Nanobody substitutions against a sigma-70 region 2 protein

Target, RNA polymerase sigma-70 region 2 domain-containing protein: MQTRRRKTAAVPERSTPKHPAIRIPVERILAERRWIAARVASGGVPRRDREDVVQAVIVAAWMAVEADRYRPDPSIAPRRALLGWLFGIVWRKVGHHVNRAWVRREIPMADPWSARPS

Starting nanobody (VHH), numbered sequentially along the chain: QVQLVETGGGLVQPGGSLRLSCAASGFKFSSAFMGWARQVPGKGLEWVSYIDNGGDTDYQDSVKGRFTISRDNAKSTVYLQMNSLKPEDTAVYYCATFLYDTSSGTASRSWGQGTQVTVSS

Predicted structure:
Amino acid sequence: MQTRRRKTAAVPERSTPKHPAIRIPVERILAERRWIAARVASGGVPRRDREDVVQAVIVAAWMAVEADRYRPDPSIAPRRALLGWLFGIVWRKVGHHVNRAWVRREIPMADPWSARPS
Amino acid sequence: QVQLVETGGGLVQPGGSLRLSCAASGFKFSSAFMGWARQVPGKGLEWVSYIDNGGDTDYQDSVKGRFTISRDNAKSTVYLQMNSLKPEDTAVYYCATFLYDTSSGTASRSWGQGTQVTVSS
């Protein structure tokens, strides 16, 4: 997902410690499929499109883990950390889909996740 | 059966360009995520780029700005345009597709045979 922290020189100047990347199996992401689907639905994705958006979230998360972009805070319970990270991906994919659907079908844009994930 | 066939590899000098193509069949291409991975000599397999079914892309840091992934759903083909090639880009490049089967609830990944890219003076 985010890679912008990689442009620093060979010597880090000012940084917070990065948490270690963790390679979780795709099955761990799939275990959250119902949570993902609930967030996709509450984001305003029409029912007929929800499976496609859920699939996009799952695959995007899977690819991001394989690219060493999953770096959870070890002080946070593992599932809570995963859901917080997944929320960002859901938000981006729902936003992209609803904006595209808005162009075609005039679906109102909404931001139901401006507050913290539940 | 899923089939992925890469073409376009070859020998090129540093600073040069190549365009890889991957012809796909055996699945609904327009619904699939497509990607490129590479196996660098002496190293493991690493992801290079992917493109989702809506056209959103992502790249590993070392290729951002030099490589561009694209897809043509009408031709069931994904491309990797590689510019400003460096010796460290030398690898076997594999096309991949990522599938999530809603009926079985499983995710799977299929690979092509690979195409060699060599960047050398």
């Amino acid at each position: 997902m985010q890679t912008r922290r990689r442009k620093t020189a060979a010597v880090p100047e000012r940084s917070t410690p990065k948490h270690p990347a963790i390679r979780i199996p795709v099955e761990r992401i799939l275990a959250e499929r119902r949570w993902i689907a609930a967030r996709v639905a509450s984001g305003g994705v029409p029912r007929r499109d929800r499976e496609d958006v859920v699939q996009a979230v799952i695959v995007a998360a899977w690819m991001a883990v394989e690219a060493d972009r999953y770096r959870p805070d070890p002080s946070i319970a593992p599932r809570r950390a995963l859901l917080g990270w997944l929320f960002g991906i859901v938000w981006r994919k729902v936003g992209h889909h609803v904006n595209r659907a808005w162009v075609r079908r005039e679906i109102p844009m909404a931001d139901p996740w401006s507050a913290r994930p539940s | 059966q899923v089939q992925l066939v890469e073409t376009g590899g070859g020998l090129v000098q540093p600073g040069g360009s190549l365009r890889l193509s991957c012809a796909a069949s055996g699945f609904k291409f327009s619904s699939a995520f497509m990607g490129w991975a590479r196996q660098v000599p002496g190293k493991g397999l690493e992801w290079v780029s992917y493109i989702d079914n809506g056209g959103d892309t992502d790249y590993q840091d070392s290729v951002k700005g030099r490589f561009t992934i694209s897809r043509d759903n009408a031709k069931s083909t994904v491309y990797l345009q590689m510019n400003s090639l460096k010796p460290e880009d030398t690898a076997v490049y594999y096309c991949a597709t990522f599938l999530y089967d809603t009926s079985s609830g499983t995710a799977s990944r299929s690979w092509g045979q690979g195409t060699q890219v060599t960047v050398s003076s």

All structures and changes in binding came from a computational model that predicted and assessed each interface, and none was measured.

Mutant 1. With Y100→D in CDR3, predicted binding suffered relative to the starting design, which served as the first baseline. Binder Y100 had rested against target L30, R33, Q55 and I58 and hydrogen-bonded to R33. Aspartate could in principle pair with that arginine, but the mutant could not be placed reliably, so its contacts were unknown. A short, charged side chain was probably a poor replacement for a ring that covered leucine and isoleucine. Y100 was kept.

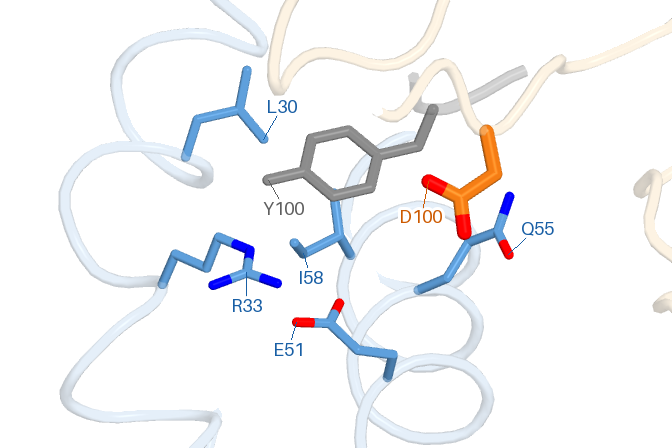
Y100→D laid onto the earlier design's pose, with the old side chain in gray, the new one in orange, and target L30, R33, E51, Q55 and I58 in blue. These views use one predicted model apiece and draw its polar contacts as dashes; only those that persist from model to model count as bonds in the text.

Mutant 2. The binder bearing F33→N in CDR1 was predicted to hold the target less well than the baseline. Binder F33 had lain across target A56, V59 and A60, a patch of small nonpolar side chains on a helix. No dependable binding arrangement emerged with asparagine. Those target side chains offer an amide no hydrogen-bond partner, so the substitution likely gave up hydrophobic burial for little in return. The baseline was unchanged.

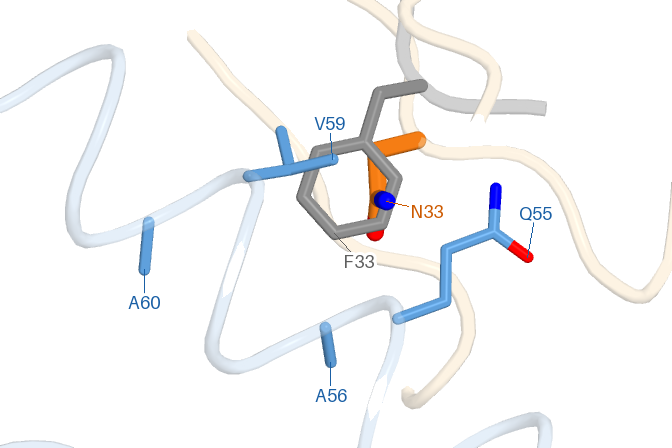
F33→N, shown with target Q55, A56, V59 and A60.

Mutant 3. The expected effect of G105→N on affinity was beneficial. The CDR3 glycine had only grazed target L30, whereas asparagine hydrogen-bonded to the L30 backbone and settled against both L30 and target R33. A small, neutral amide appeared to fill unused space and give the loop an anchor on the target's main chain. This mutant became the baseline.

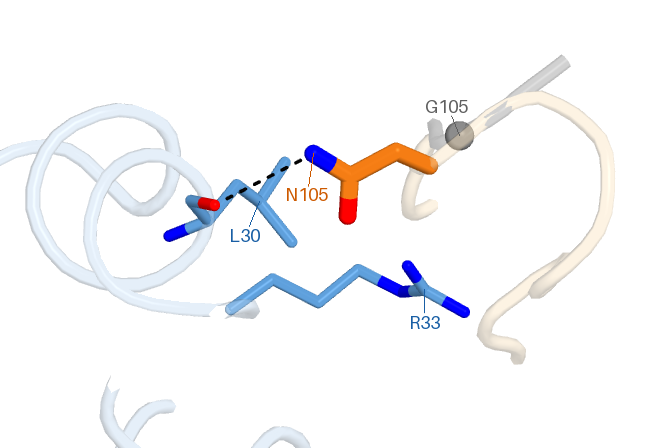
G105→N, shown with target L30 and R33.

Mutant 4. With L99→R in CDR3, modelled binding was essentially unaffected. Leucine had made only glancing contact with target W62, and arginine did the same. Elsewhere, a hydrogen bond from binder D56 to target H96 disappeared without evident cost. Position 99 seemed peripheral enough to tolerate a long, charged side chain, but the substitution was not carried forward.

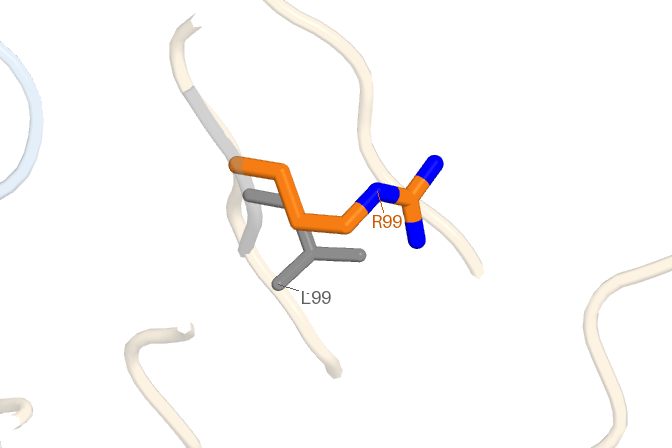
L99→R, with no target residue near enough to be drawn.

Mutant 5. The binder bearing Y100→P was predicted to stick far worse than the baseline. The tyrosine had contacted target L30, Q55 and I58 and hydrogen-bonded to target R33, while the proline mutant had no trustworthy placement. Proline removes the aromatic ring and also restricts the backbone, so it may have distorted CDR3 as well as uncovering the nonpolar patch. Together with the aspartate result, this suggested that the site needed a large ring. Y100 stayed.

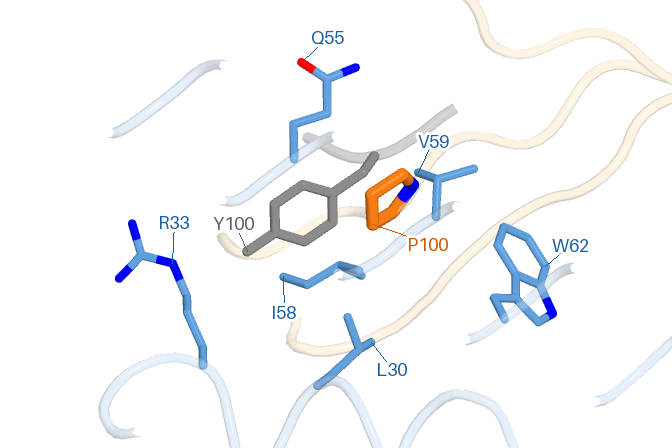
Y100→P laid onto the earlier design's pose, with target L30, R33, Q55, I58, V59 and W62.

Mutant 6. The computed effect of R109→Q on affinity was detrimental. This CDR3 arginine had leaned on target W62 and formed a salt bridge with target E66. Glutamine preserved the tryptophan contact but, being neutral, could not form the bridge. The backbone hydrogen bond from binder S31 to target Q55 was also lost. The missing charge pair was the most direct explanation, and R109 was retained.

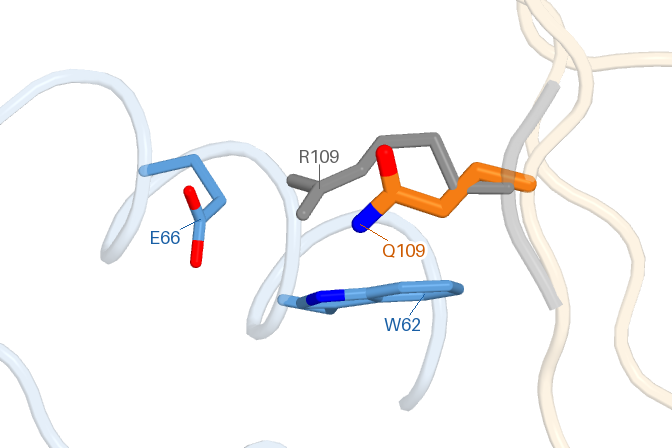
R109→Q, shown with target W62 and E66.

Mutant 7. In the case of N105→E, predicted binding weakened. Asparagine had hydrogen-bonded to the backbone of target L30 and fitted against L30 and target R33, but glutamate merely brushed them and formed no salt bridge with the arginine. A carboxylate cannot donate a hydrogen bond to a backbone carbonyl as an amide can, and the longer side chain may also have fitted less well. N105 remained in the baseline.

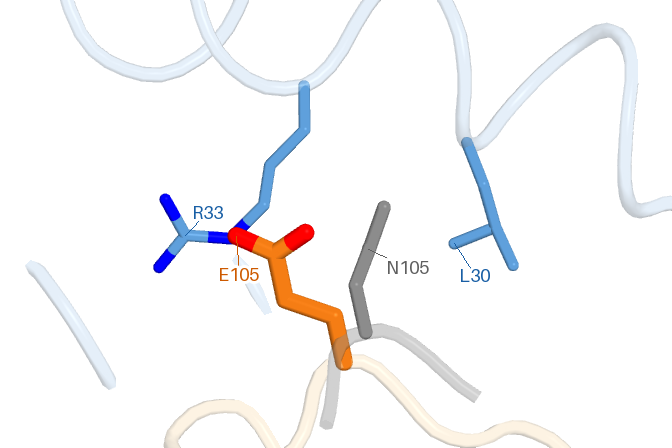
N105→E, shown with target L30 and R33.

Mutant 8. The binder bearing F98→D in CDR3 was expected to bind far more weakly than the baseline. Phenylalanine had sat against target V59, W62 and M63, and with aspartate the model could not settle on a convincing complex. A carboxylate is costly to strip of water, and these hydrophobic side chains offered no countercharge. This mutant alone could not distinguish the cost of adding the charge from that of removing the ring. It was set aside.

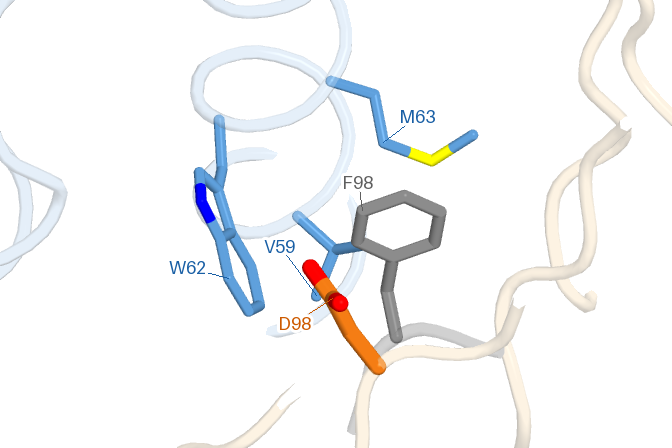
F98→D laid onto the earlier design's pose, with target V59, W62 and M63.

Mutant 9. For A107→R in CDR3, the predicted effect on affinity was severely detrimental. The alanine's methyl group had been tucked against target V26 and W62. The mutant's position on the target was too uncertain for contacts to be assigned, but arginine was plausibly too long and too polar for this hydrophobic spot. The baseline stood.

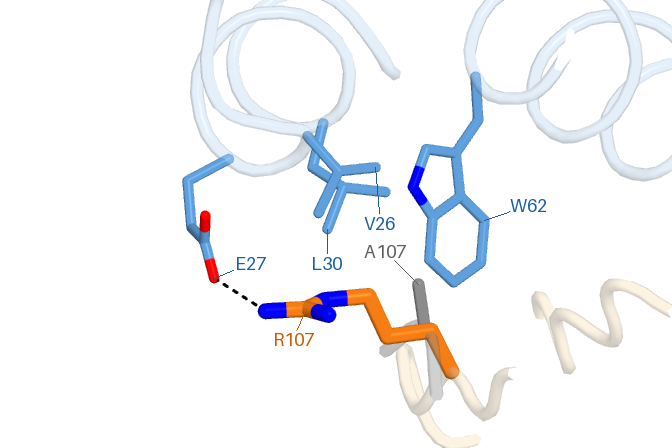
A107→R, shown with target V26, E27, L30 and W62.

Mutant 10. With N53→W in CDR2, computed binding suffered. Asparagine had made no consistent contact with the target, whereas tryptophan reached target D52 and A56. At the same time, binder D56 stopped resting against target H96. Accommodating the bulky ring may have disturbed the rest of CDR2 by more than the added contact was worth, although the contacts did not establish this. N53 was kept.

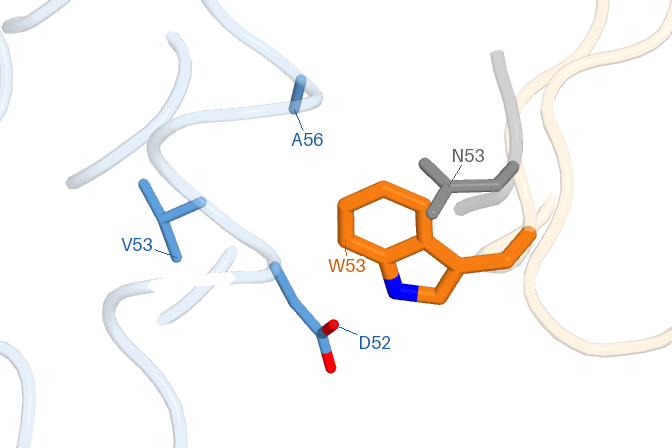
N53→W, shown with target D52, V53 and A56.

Mutant 11. The binder bearing D56→E in CDR2 was predicted to stick about as well as the baseline. Aspartate had lain against target H96 and hydrogen-bonded to it, while the longer glutamate formed a salt bridge with target K93 instead. This basic part of the target apparently offered a partner to an acid of either length, making the trade roughly even. D56 stayed.

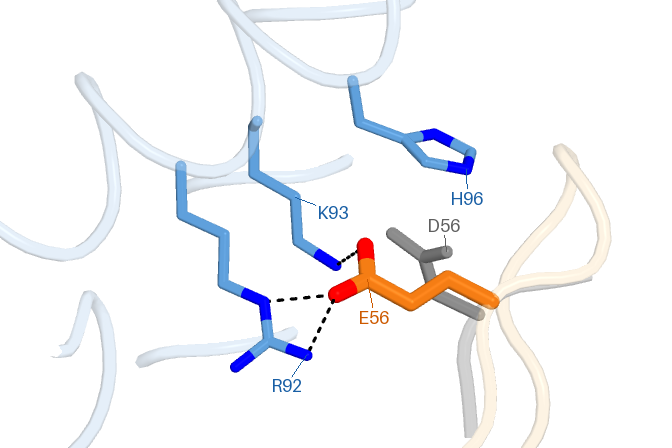
D56→E, shown with target R92, K93 and H96.

Mutant 12. The modelled effect of F98→S on affinity was favorable. Phenylalanine had touched target V59, W62 and M63, of which serine kept only W62. In the binder's framework, W47 gained a hydrogen bond to target E66 and lost contact with target A67, while binder D56 no longer rested against target H96. These changes did not clearly explain the gain. Since the ring proved dispensable, the earlier result with aspartate probably reflected its charge, and a small neutral residue may have let neighboring side chains seat better. The mutant, carrying S98 and N105, became the baseline.

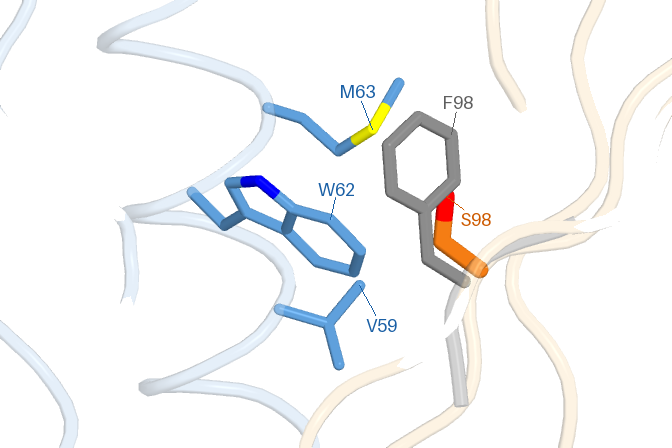
F98→S, shown with target V59, W62 and M63.

Mutant 13. With A107→V, predicted binding improved greatly. Valine met target V26 and W62, as alanine had, but the binder shifted on the target. Binder F33 now reached target M63, binder N53 hydrogen-bonded to the backbone of target D52, and binder D56 gained a salt bridge with target R92. Binder S98 lost its contact with target W62. A modest increase in nonpolar bulk seemed to suit a site that had not accepted arginine, and part of the benefit may have come from the repositioning of CDR1 and CDR2. V107 joined S98 and N105 in the baseline.

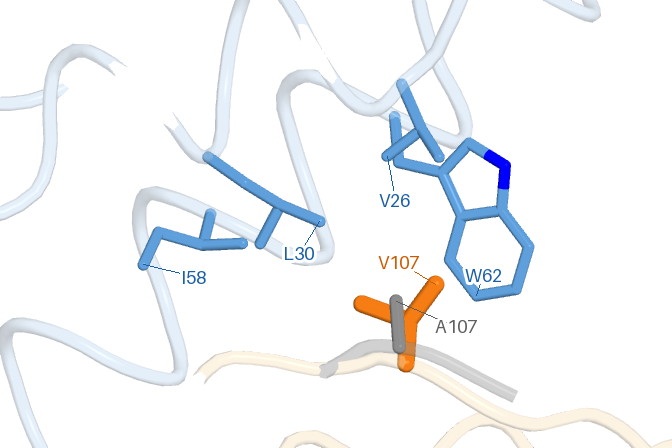
A107→V, shown with target V26, L30, I58 and W62.

Mutant 14. The binder bearing D56→N was predicted to hold the target far less well than the baseline. By this stage, the aspartate formed salt bridges with target R92 and K93 and lay against target H96. Asparagine, similar in shape but uncharged, made no persistent contact. The binder moved, losing the hydrogen bond from its N53 to the backbone of target D52, along with those from its own backbone at T57 and Y59 to target R92 and R69, respectively. Given that glutamate had been tolerated in an earlier baseline, negative charge was probably what held CDR2 in place here. D56 was retained.

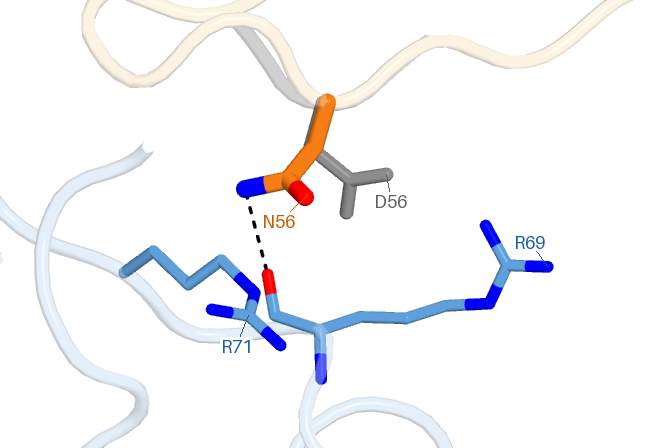
D56→N, with the old binder laid onto the new pose and target R69 and R71 drawn.

Mutant 15. For Y50→W in CDR2, no appreciable effect on affinity was expected. Tyrosine had contacted target M63, and tryptophan kept that contact while extending to target A67 and R69. Binder S98 also regained contact with target W62. There was evidently room for a larger ring, but the contacts did not explain why the extra coverage brought no benefit. The substitution was not adopted.

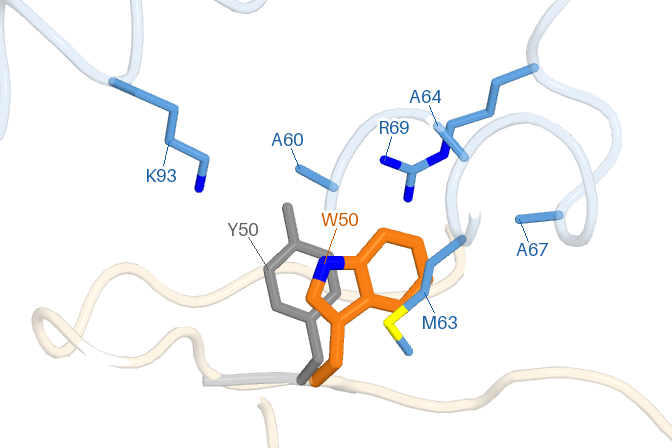
Y50→W, shown with target A60, M63, A64, A67, R69 and K93.

Mutant 16. With Y50→F, modelled binding declined. Phenylalanine lay against target M63, as tyrosine had, but the binder shifted. Its S98 regained target W62, while its N53 lost the hydrogen bond to the backbone of target D52, its D56 came away from target H96, and its T57 lost the backbone hydrogen bond to target R92. Tyrosine and tryptophan both carry a polar group that phenylalanine lacks, which may have helped position CDR2, although no direct hydrogen bond to the target was seen for either. Y50 was kept.

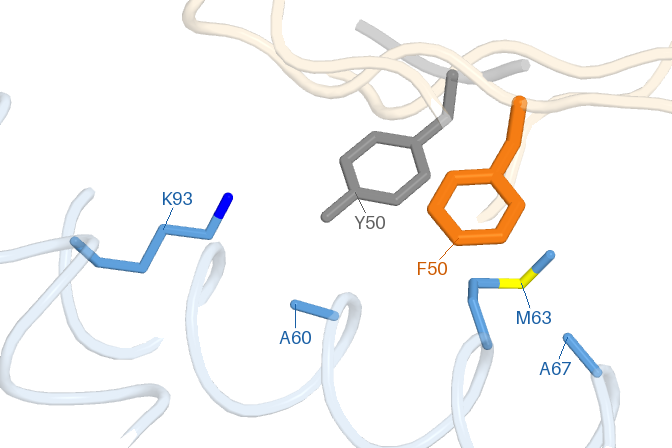
Y50→F, shown with target A60, M63, A67 and K93.

The best design overall was mutant 13, which combined F98→S, G105→N and A107→V, all in CDR3. It was predicted to bind far better than the starting nanobody, and its interface was modelled with confidence.

Final sequence: QVQLVETGGGLVQPGGSLRLSCAASGFKFSSAFMGWARQVPGKGLEWVSYIDNGGDTDYQDSVKGRFTISRDNAKSTVYLQMNSLKPEDTAVYYCATSLYDTSSNTVSRSWGQGTQVTVSS

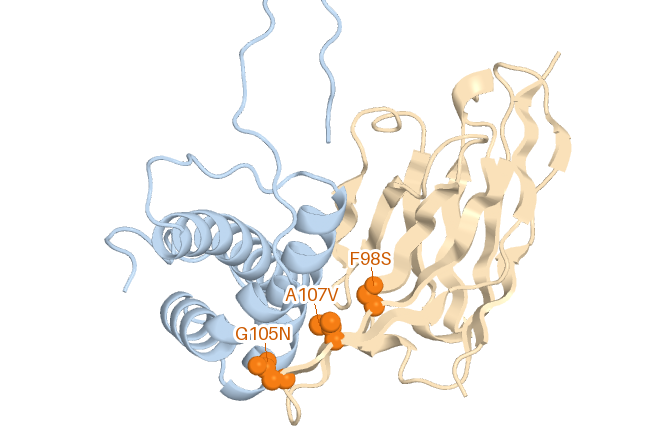
The whole final complex, with the target in pale blue, the binder in pale orange, and the side chains from F98→S, G105→N and A107→V as orange spheres.

Overall, the predictions favored a binder that covered the target's hydrophobic helical surface with nonpolar side chains of suitable size. Aromatic rings were preferred at binder position 33, over target A56, V59, A60 and M63, and at binder position 100, against target L30, Q55 and I58. Binder position 107 did best with a compact hydrophobic residue, valine, against target V26 and W62. Beside target M63, binder position 50 accepted tyrosine or tryptophan. Small, neutral polar residues were favored at binder position 105, where asparagine hydrogen-bonded to the backbone of target L30, and at position 98, where serine outperformed phenylalanine despite touching less of the target.

Around that surface, the predictions favored complementary charges: an acid at binder position 56, facing target R92, K93 and H96, and arginine at binder position 109, facing target E66. Binder D52 and D58 also paired with target K93 and R69, respectively, and binder W47 met target M63 and E66, though these positions were never varied. The changes to avoid, according to the predictions, were neutralizing binder position 56 or 109, placing an acid at 98, 100 or 105, and introducing asparagine at 33, phenylalanine at 50, tryptophan at 53, proline at 100 or arginine at 107. Larger rings that simply touched more of the target brought no predicted gain.